Interviewer: The binder covers a patch of the bacterial ribosomal silencing factor RsfS made of strands, adjoining loops and a helical stretch rich in aromatic side chains.

The target is: MNQAQTQPASSGAAAPPIADDPDSLHALVLKSLDDDQAQDVVSIPLEGKTAIADHMVIASGRSSRQVAAIAQKLGERIKQGGFGSVRIEGLPAADWVLVDAGDVIVHVFRPEVRGFYNLERMWGFGDGASAGAA

The starting minibinder, our first baseline, is: SLLRILLKKEYLAELASEGVVENALEMLEKIKDEKIRKKVFKKIEDLIEDAREEMEEVVEKYKNSDSLREAMEEMPEIYKEYQKKIEKLVEENL

A model of the two together, with the target as the first chain:
């Protein structure tokens, strides 16, 4: 089952992740980030234990204002979608905003802050998510 | 709830510790001599245990907090610390 290549990214960036289940919270999260033009979206499956989380999603915004807006709109869409309320951390500074949506944990960063923490390396280990993987 | 947030912190600390293990195994593959690799592995086991203890200390430090971000903010620093230690140890034995 492979539909991942129907919409490559419009820029030269890597293709955005696609959720397996279009009605899932994960799919809603990815669509919300895409609709608000979050950049460099990465989705890391968490092989988690019962009721912890299924995915960690990491994205960038171009400014603290955009980071905050992306995170707040995501929270609103999750609630409207029937997936319940979220916890949002990192406002008002918005250099790193964490949206805890239960089964999906979302991080929206300013790009320089994202590079500093590099959560992809620590928790995405094993698939070559590093820069310069040539 | 506070319990659910604590469980997330504990799980994420476990996963971060597994990240240290995966990095260590990747680095060990660079050592081709089997006897040297086994000797270095014994030293790496100590580093892995130390890293795990530090990750667990972060969870304990924030066990009564309803903030997930506070704990997650500290785990990458521990990971980077041990990544550097493991890398240096392996390089000294190539």
């Amino acid at each position: 089952m492979n539909q991942a290549q129907t919409q490559p990214a419009s820029s030269g960036a890597a293709a955005p992740p696609i959720a397996d289940d279009p009605d899932s919270l994960h799919a809603l999260v990815l669509k919300s980030l895409d609709d608000d033009q979050a950049q460099d979206v990465v989705s890391i499956p968490l092989e988690g234990k019962t009721a912890i989380a299924d995915h960690m999603v990491i994205a960038s915004g171009r400014s603290s204002r955009q980071v905050a807006a992306i995170a707040q709109k995501l929270g609103e869409r999750i609630k409207q979608g029937g997936f319940g309320s979220v916890r949002i951390e990192g406002l008002p500074a918005a250099d790193w905003v964490l949206v805890d949506a239960g089964d999906v944990i979302v991080h929206v960063f300013r790009p320089e802050v994202r590079g500093f923490y590099n959560l992809e390396r620590m928790w995405g280990f094993g698939d070559g998510a590093s820069a310069g993987a040539a | 709830s506070l319990l659910r947030i604590l469980l997330k912190k504990e799980y994420l600390a476990e996963l971060a510790s597994e990240g240290v293990v995966e990095n260590a195994l990747e680095m060990l593959e660079k050592i081709k001599d089997e006897k040297i690799r086994k000797k270095v592995f014994k030293k790496i086991e100590d580093l892995i245990e130390d890293a795990r203890e530090e990750m667990e200390e972060v969870v304990e430090k924030y066990k009564n907090s309803d903030s997930l971000r506070e704990a997650m903010e500290e785990m990458p620093e521990i990971y980077k610390e041990y990544q550097k230690k493991i890398e240096k140890l392996v390089e000294e034995n190539l």

How do they meet?

Designer: The binder's first helix lies against target Ile52, Trp123 and Phe125, a loop meets Glu89, and its third helix covers Trp96, Tyr117 and Met122. All structures and outcomes here are computed predictions, untested by experiment. Three-letter names mean target residues unless I specify the binder.

Interviewer: How do arginine 4 to tyrosine, leucine 68 to tyrosine and lysine 80 to tryptophan affect binding?

Designer: Predicted binding suffers badly, with no reliable placement of the binder. Its Leu68 lay against Leu98, and its Lys80 hydrogen-bonded to the Phe116 backbone. Bulky rings may not fit there, but I cannot single one out.

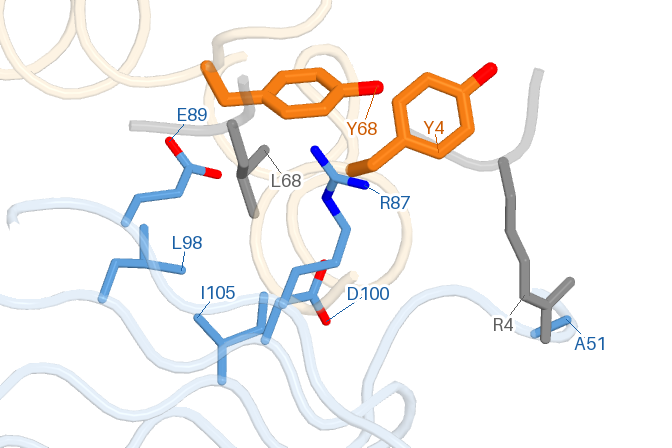
Leucine 68 and arginine 4 to tyrosine, overlaid on the baseline pose near Leu98 and Ala51, with old side chains gray, new ones orange and target residues blue. Here and below, any dashes link polar atoms that lie close in one sampled model; the description keeps to bonds found in a majority of the models.

Interviewer: Should I expect a boost from lysine 8 to arginine, glutamate 26 to aspartate and lysine 80 to serine?

Designer: No, expect a steep decline, with no convincing pose. Binder Lys8 formed a salt bridge with Asp100, and binder Glu26 touched Phe125. Both replacements keep their charge but alter reach, while serine is probably too short to reach the Phe116 backbone.

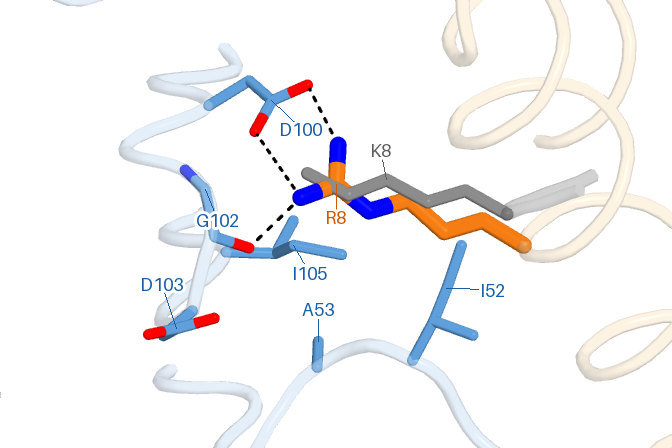
Lysine 8 to arginine, near Ile52, Asp100 and Gly102.

Interviewer: Are serine 67 to tyrosine, tyrosine 79 to leucine and lysine 80 to isoleucine together positive, negative or null?

Designer: Strongly negative in the prediction, and the pose is uncertain. They remove a small hydrogen-bonding partner for Glu89, a ring against Arg121 and Met122, and again the amine near Phe116. Any of these could matter.

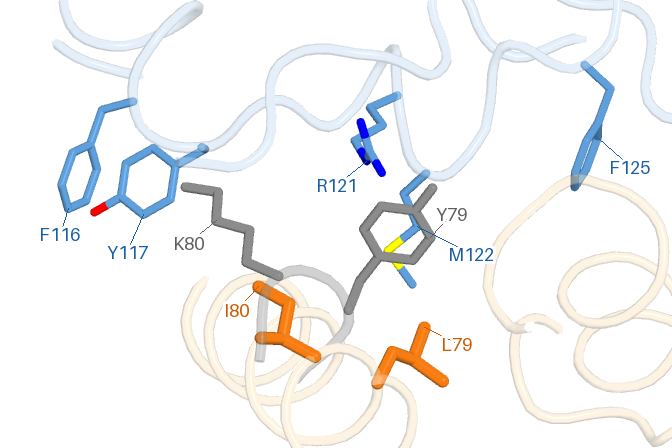
Tyrosine 79 to leucine and lysine 80 to isoleucine, near Phe116, Arg121 and Met122.

Interviewer: Where does a design with leucine 12 to tyrosine, methionine 72 to phenylalanine and glutamate 77 to methionine land?

Designer: Above the baseline in predicted binding, so it takes over. The tyrosine keeps the packing and backbone hydrogen bond with Trp123 and adds Met56. The phenylalanine adds Leu98 to Trp96, His107 and Trp123. The methionine rests on Phe116 and Tyr117, where glutamate only grazed Phe116. Fuller hydrophobic coverage probably explains the shared gain.

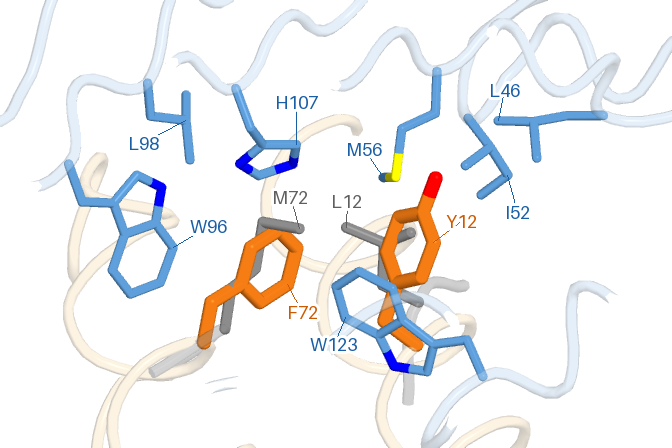
Methionine 72 to phenylalanine and leucine 12 to tyrosine, among Met56, Trp96, Leu98 and Trp123.

Interviewer: I need something at least as good as that. Do leucine 7 to tryptophan, leucine 68 to histidine and glutamate 73 to methionine clear the bar?

Designer: No, the prediction falls far short and yields no dependable pose. The original side chains touched Ile52, Leu98 and Trp96, respectively. Tryptophan may crowd the loop, or polar histidine may suit Leu98 poorly.

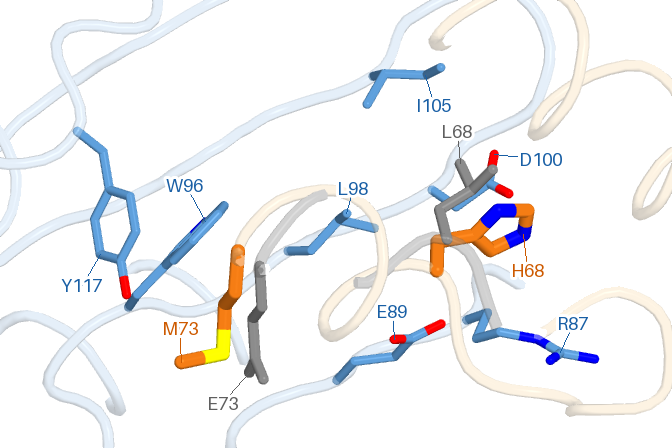
Leucine 68 to histidine and glutamate 73 to methionine, near Leu98 and Trp96.

Interviewer: Characterise tyrosine 11 to phenylalanine, tyrosine 79 to phenylalanine and glutamine 83 to methionine.

Designer: Predicted binding is essentially unaltered, so the baseline stays. The ring at 11 adds Leu46 and Thr50, and the one at 79 adds Arg121, but binder Glu26 loses its salt bridge to Arg121. Neither hydroxyl appears essential.

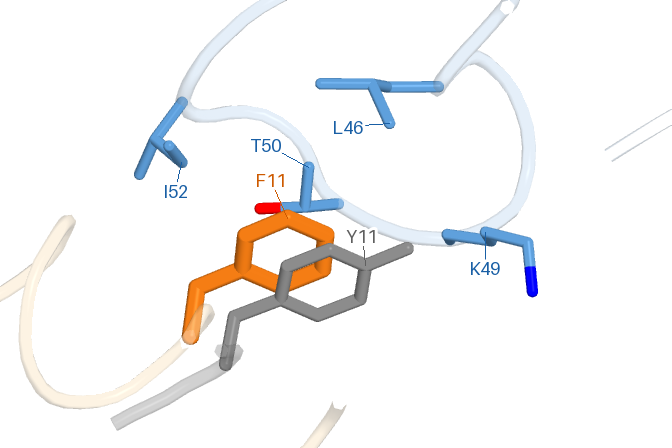
Tyrosine 11 to phenylalanine, beside Leu46, Lys49, Thr50 and Ile52.

Interviewer: Would glutamine 83 to methionine alone boost binding?

Designer: No, expect no real change. Neither side chain keeps in touch with the target, so added hydrophobicity presumably has nothing to cover.

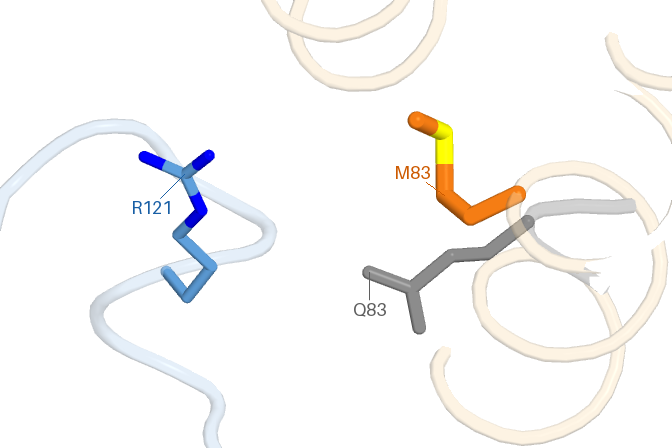
Glutamine 83 to methionine, shown with Arg121.

Interviewer: What is the net effect of leucine 68 to phenylalanine, glutamate 73 to tyrosine and lysine 80 to leucine?

Designer: Sharply negative by prediction, with no trustworthy pose. The originals met Leu98, Trp96 and the Phe116 backbone. Every design replacing binder Leu68 or Lys80 so far has fared badly, though always with other replacements alongside.

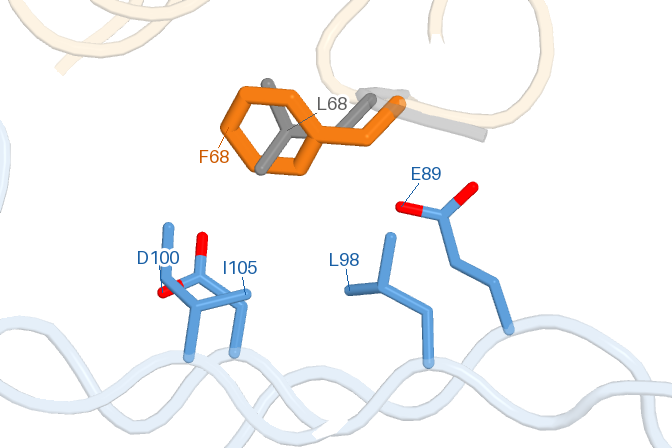
Leucine 68 to phenylalanine, overlaid on the baseline pose near Glu89, Leu98 and Asp100.

Interviewer: Where do tyrosine 11 to glutamine, tyrosine 12 to glycine and phenylalanine 72 to isoleucine leave us?

Designer: Far below the baseline in the prediction, without a settled pose. The rings at 12 and 72 both lay against Trp123. Shrinking them probably hollows out the interface, and glycine also tends to destabilise helices.

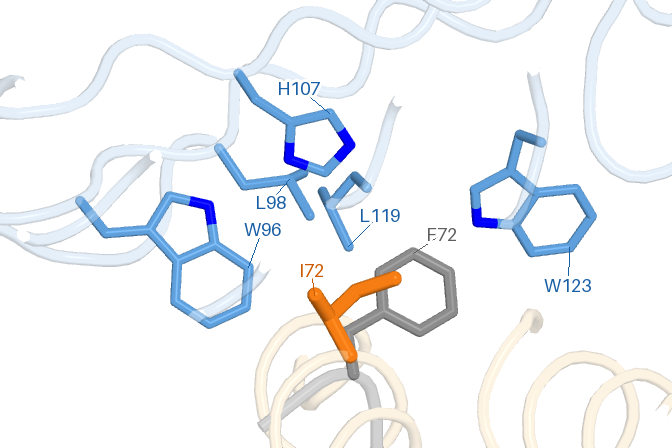
Phenylalanine 72 to isoleucine, among Trp96, Leu98, His107 and Trp123.

Interviewer: Does arginine 69 to lysine at least match the baseline?

Designer: Yes, it is predicted to surpass it by far, and becomes the baseline. Arginine made a salt bridge with Asp95 and a hydrogen bond to the Trp96 backbone. Lysine gives up both, keeps the contacts with Glu89 and the packing on Trp96, and adds Gly90 and Leu98. I infer that its slimmer tip fits better while keeping a positive charge near Glu89.

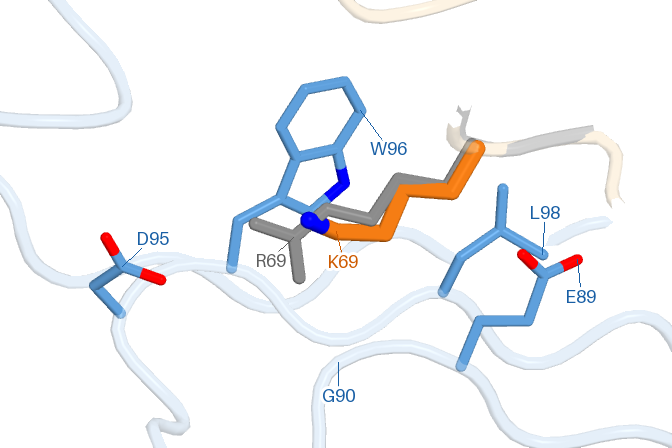
Arginine 69 to lysine, near Glu89, Gly90, Asp95, Trp96 and Leu98.

Interviewer: How would you describe tyrosine 11 to arginine, proline 76 to alanine and tyrosine 79 to phenylalanine?

Designer: Favourable: predicted binding improves, and all three carry forward. Positions 11 and 79 keep their partners, while alanine retains Tyr117 and lets go of Met122. Elsewhere, binder Asn23 gains a hydrogen bond to Arg121. The contacts don't clearly explain the gain, though removing proline may steady the third helix.

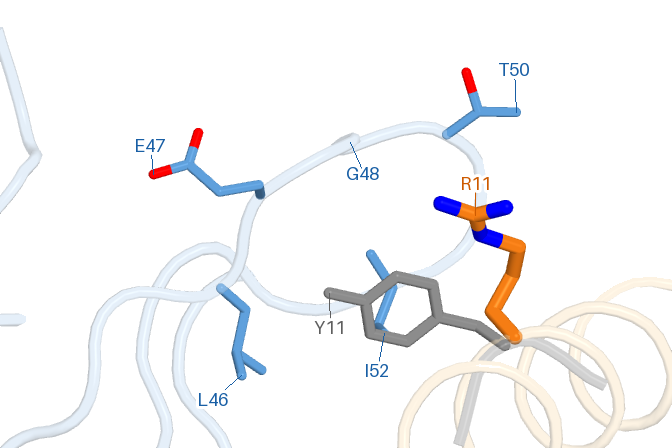
Tyrosine 11 to arginine, near Leu46, Glu47 and Ile52.

Interviewer: Is a boost likely from tyrosine 12 to methionine?

Designer: No, expect about the same binding, so tyrosine stays. Methionine loses Ile52 and Ile105 but keeps Leu46, Met56, Trp123 and the backbone hydrogen bond. A large hydrophobic side chain seems sufficient, aromatic or not.

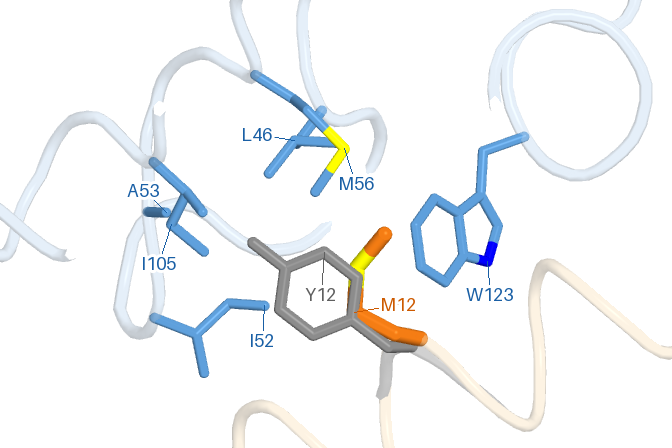
Tyrosine 12 to methionine, among Leu46, Ile52, Met56 and Trp123.

Interviewer: Positive, negative or null for leucine 15 to phenylalanine, glutamate 26 to aspartate and lysine 69 to phenylalanine?

Designer: Predicted to be heavily negative, although the ring at 15 gains packing, aspartate keeps the Arg121 salt bridge, and position 69 keeps its partners. Losing the charge near Glu89 may hurt, as may binder Tyr12 slipping off Leu46, but the contacts leave the cause open.

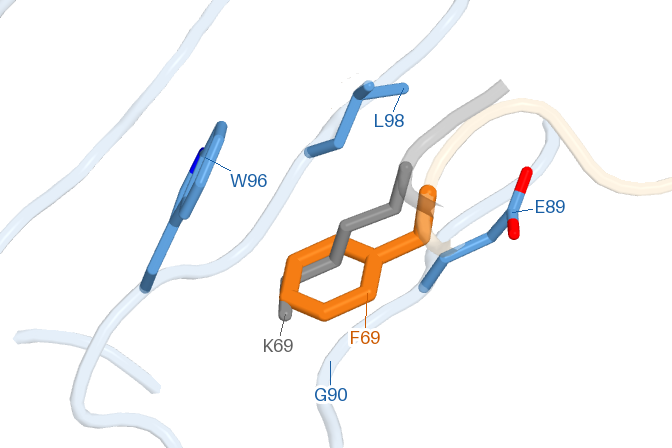
Lysine 69 to phenylalanine, near Glu89, Gly90 and Trp96.

Interviewer: Where does the design with arginine 11 to tyrosine, glutamate 22 to glycine and glutamate 70 to arginine fall?

Designer: Below the baseline in predicted binding. Position 11 still touches Ile52, and 70 still only brushes Glu89. Glycine loses the contact with Phe125 and may loosen the helix, although it is not tested alone.

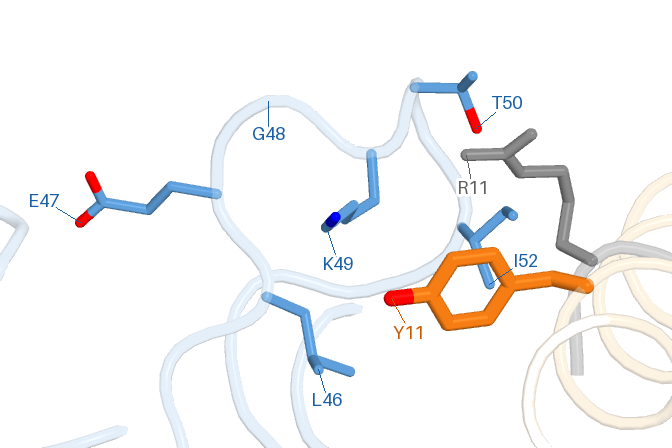
Arginine 11 to tyrosine, near Leu46, Lys49 and Ile52.

Interviewer: Do isoleucine 5 to valine, arginine 11 to asparagine and lysine 69 to glutamate hold the baseline's level?

Designer: No, they are predicted to miss it widely, with no credible pose. Position 5 hardly met the target, and 11 rested on Ile52. Glutamate at 69 would put a negative charge beside Glu89, so repulsion is plausible but not isolated.

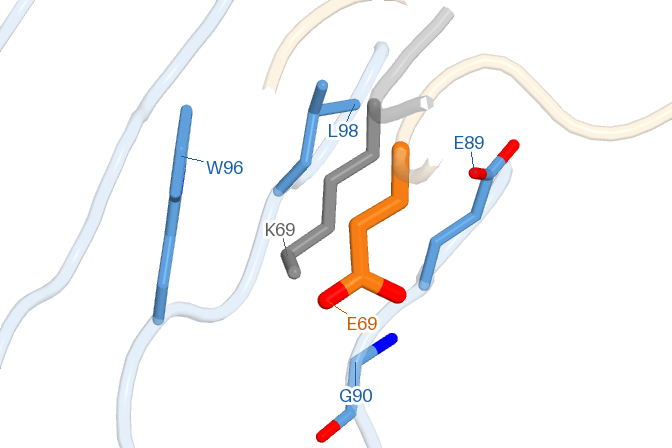
Lysine 69 to glutamate, near Glu89, Gly90 and Trp96.

Interviewer: What effect do arginine 11 to phenylalanine, alanine 16 to glycine and glutamate 26 to asparagine have?

Designer: Unfavourable: predicted binding suffers. Phenylalanine trades Ile52 for Leu46, and glycine weakens the contact with Met122. Arg121 loses both its salt bridge from position 26 and its hydrogen bond from binder Asn23, which may contribute.

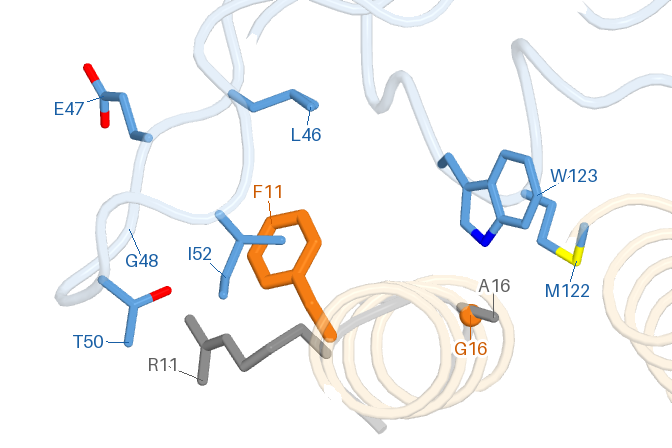
Arginine 11 to phenylalanine and alanine 16 to glycine, near Leu46, Ile52 and Met122.

Interviewer: Which design is best overall?

Designer: The one with binder Arg11, Tyr12, Lys69, Phe72, Ala76, Met77 and Phe79. It is predicted to bind far better than the start, with a confidently modelled interface.

Its sequence is: SLLRILLKKERYAELASEGVVENALEMLEKIKDEKIRKKVFKKIEDLIEDAREEMEEVVEKYKNSDSLKEAFEEMAMIFKEYQKKIEKLVEENL

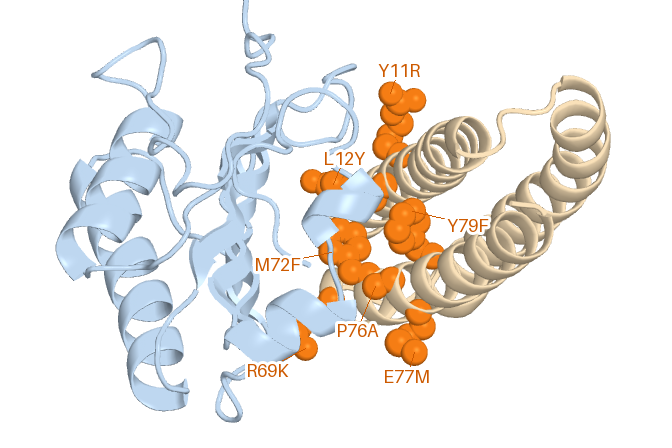
The final complex, with the target pale blue, the binder pale orange and side chains that differ from the start as orange spheres.

Interviewer: What does this target want from a binder?

Designer: The predictions favor large hydrophobic side chains around Trp123: tyrosine or methionine at binder position 12, and phenylalanine at 72, reaching Trp96 and Leu98. Methionine at 77 and a ring at 79 cover Phe116 and Met122. The clearest single preference is lysine over arginine at 69, beside Glu89. Around this core, the favored design keeps lysine 8 paired with Asp100, glutamate 26 with Arg121, and lysine 80 against Phe116.

The warnings come from combined replacements, so they are less certain: avoid rings at 68, replacing lysine 80, acidic or aromatic side chains at 69, and glycine along the first helix.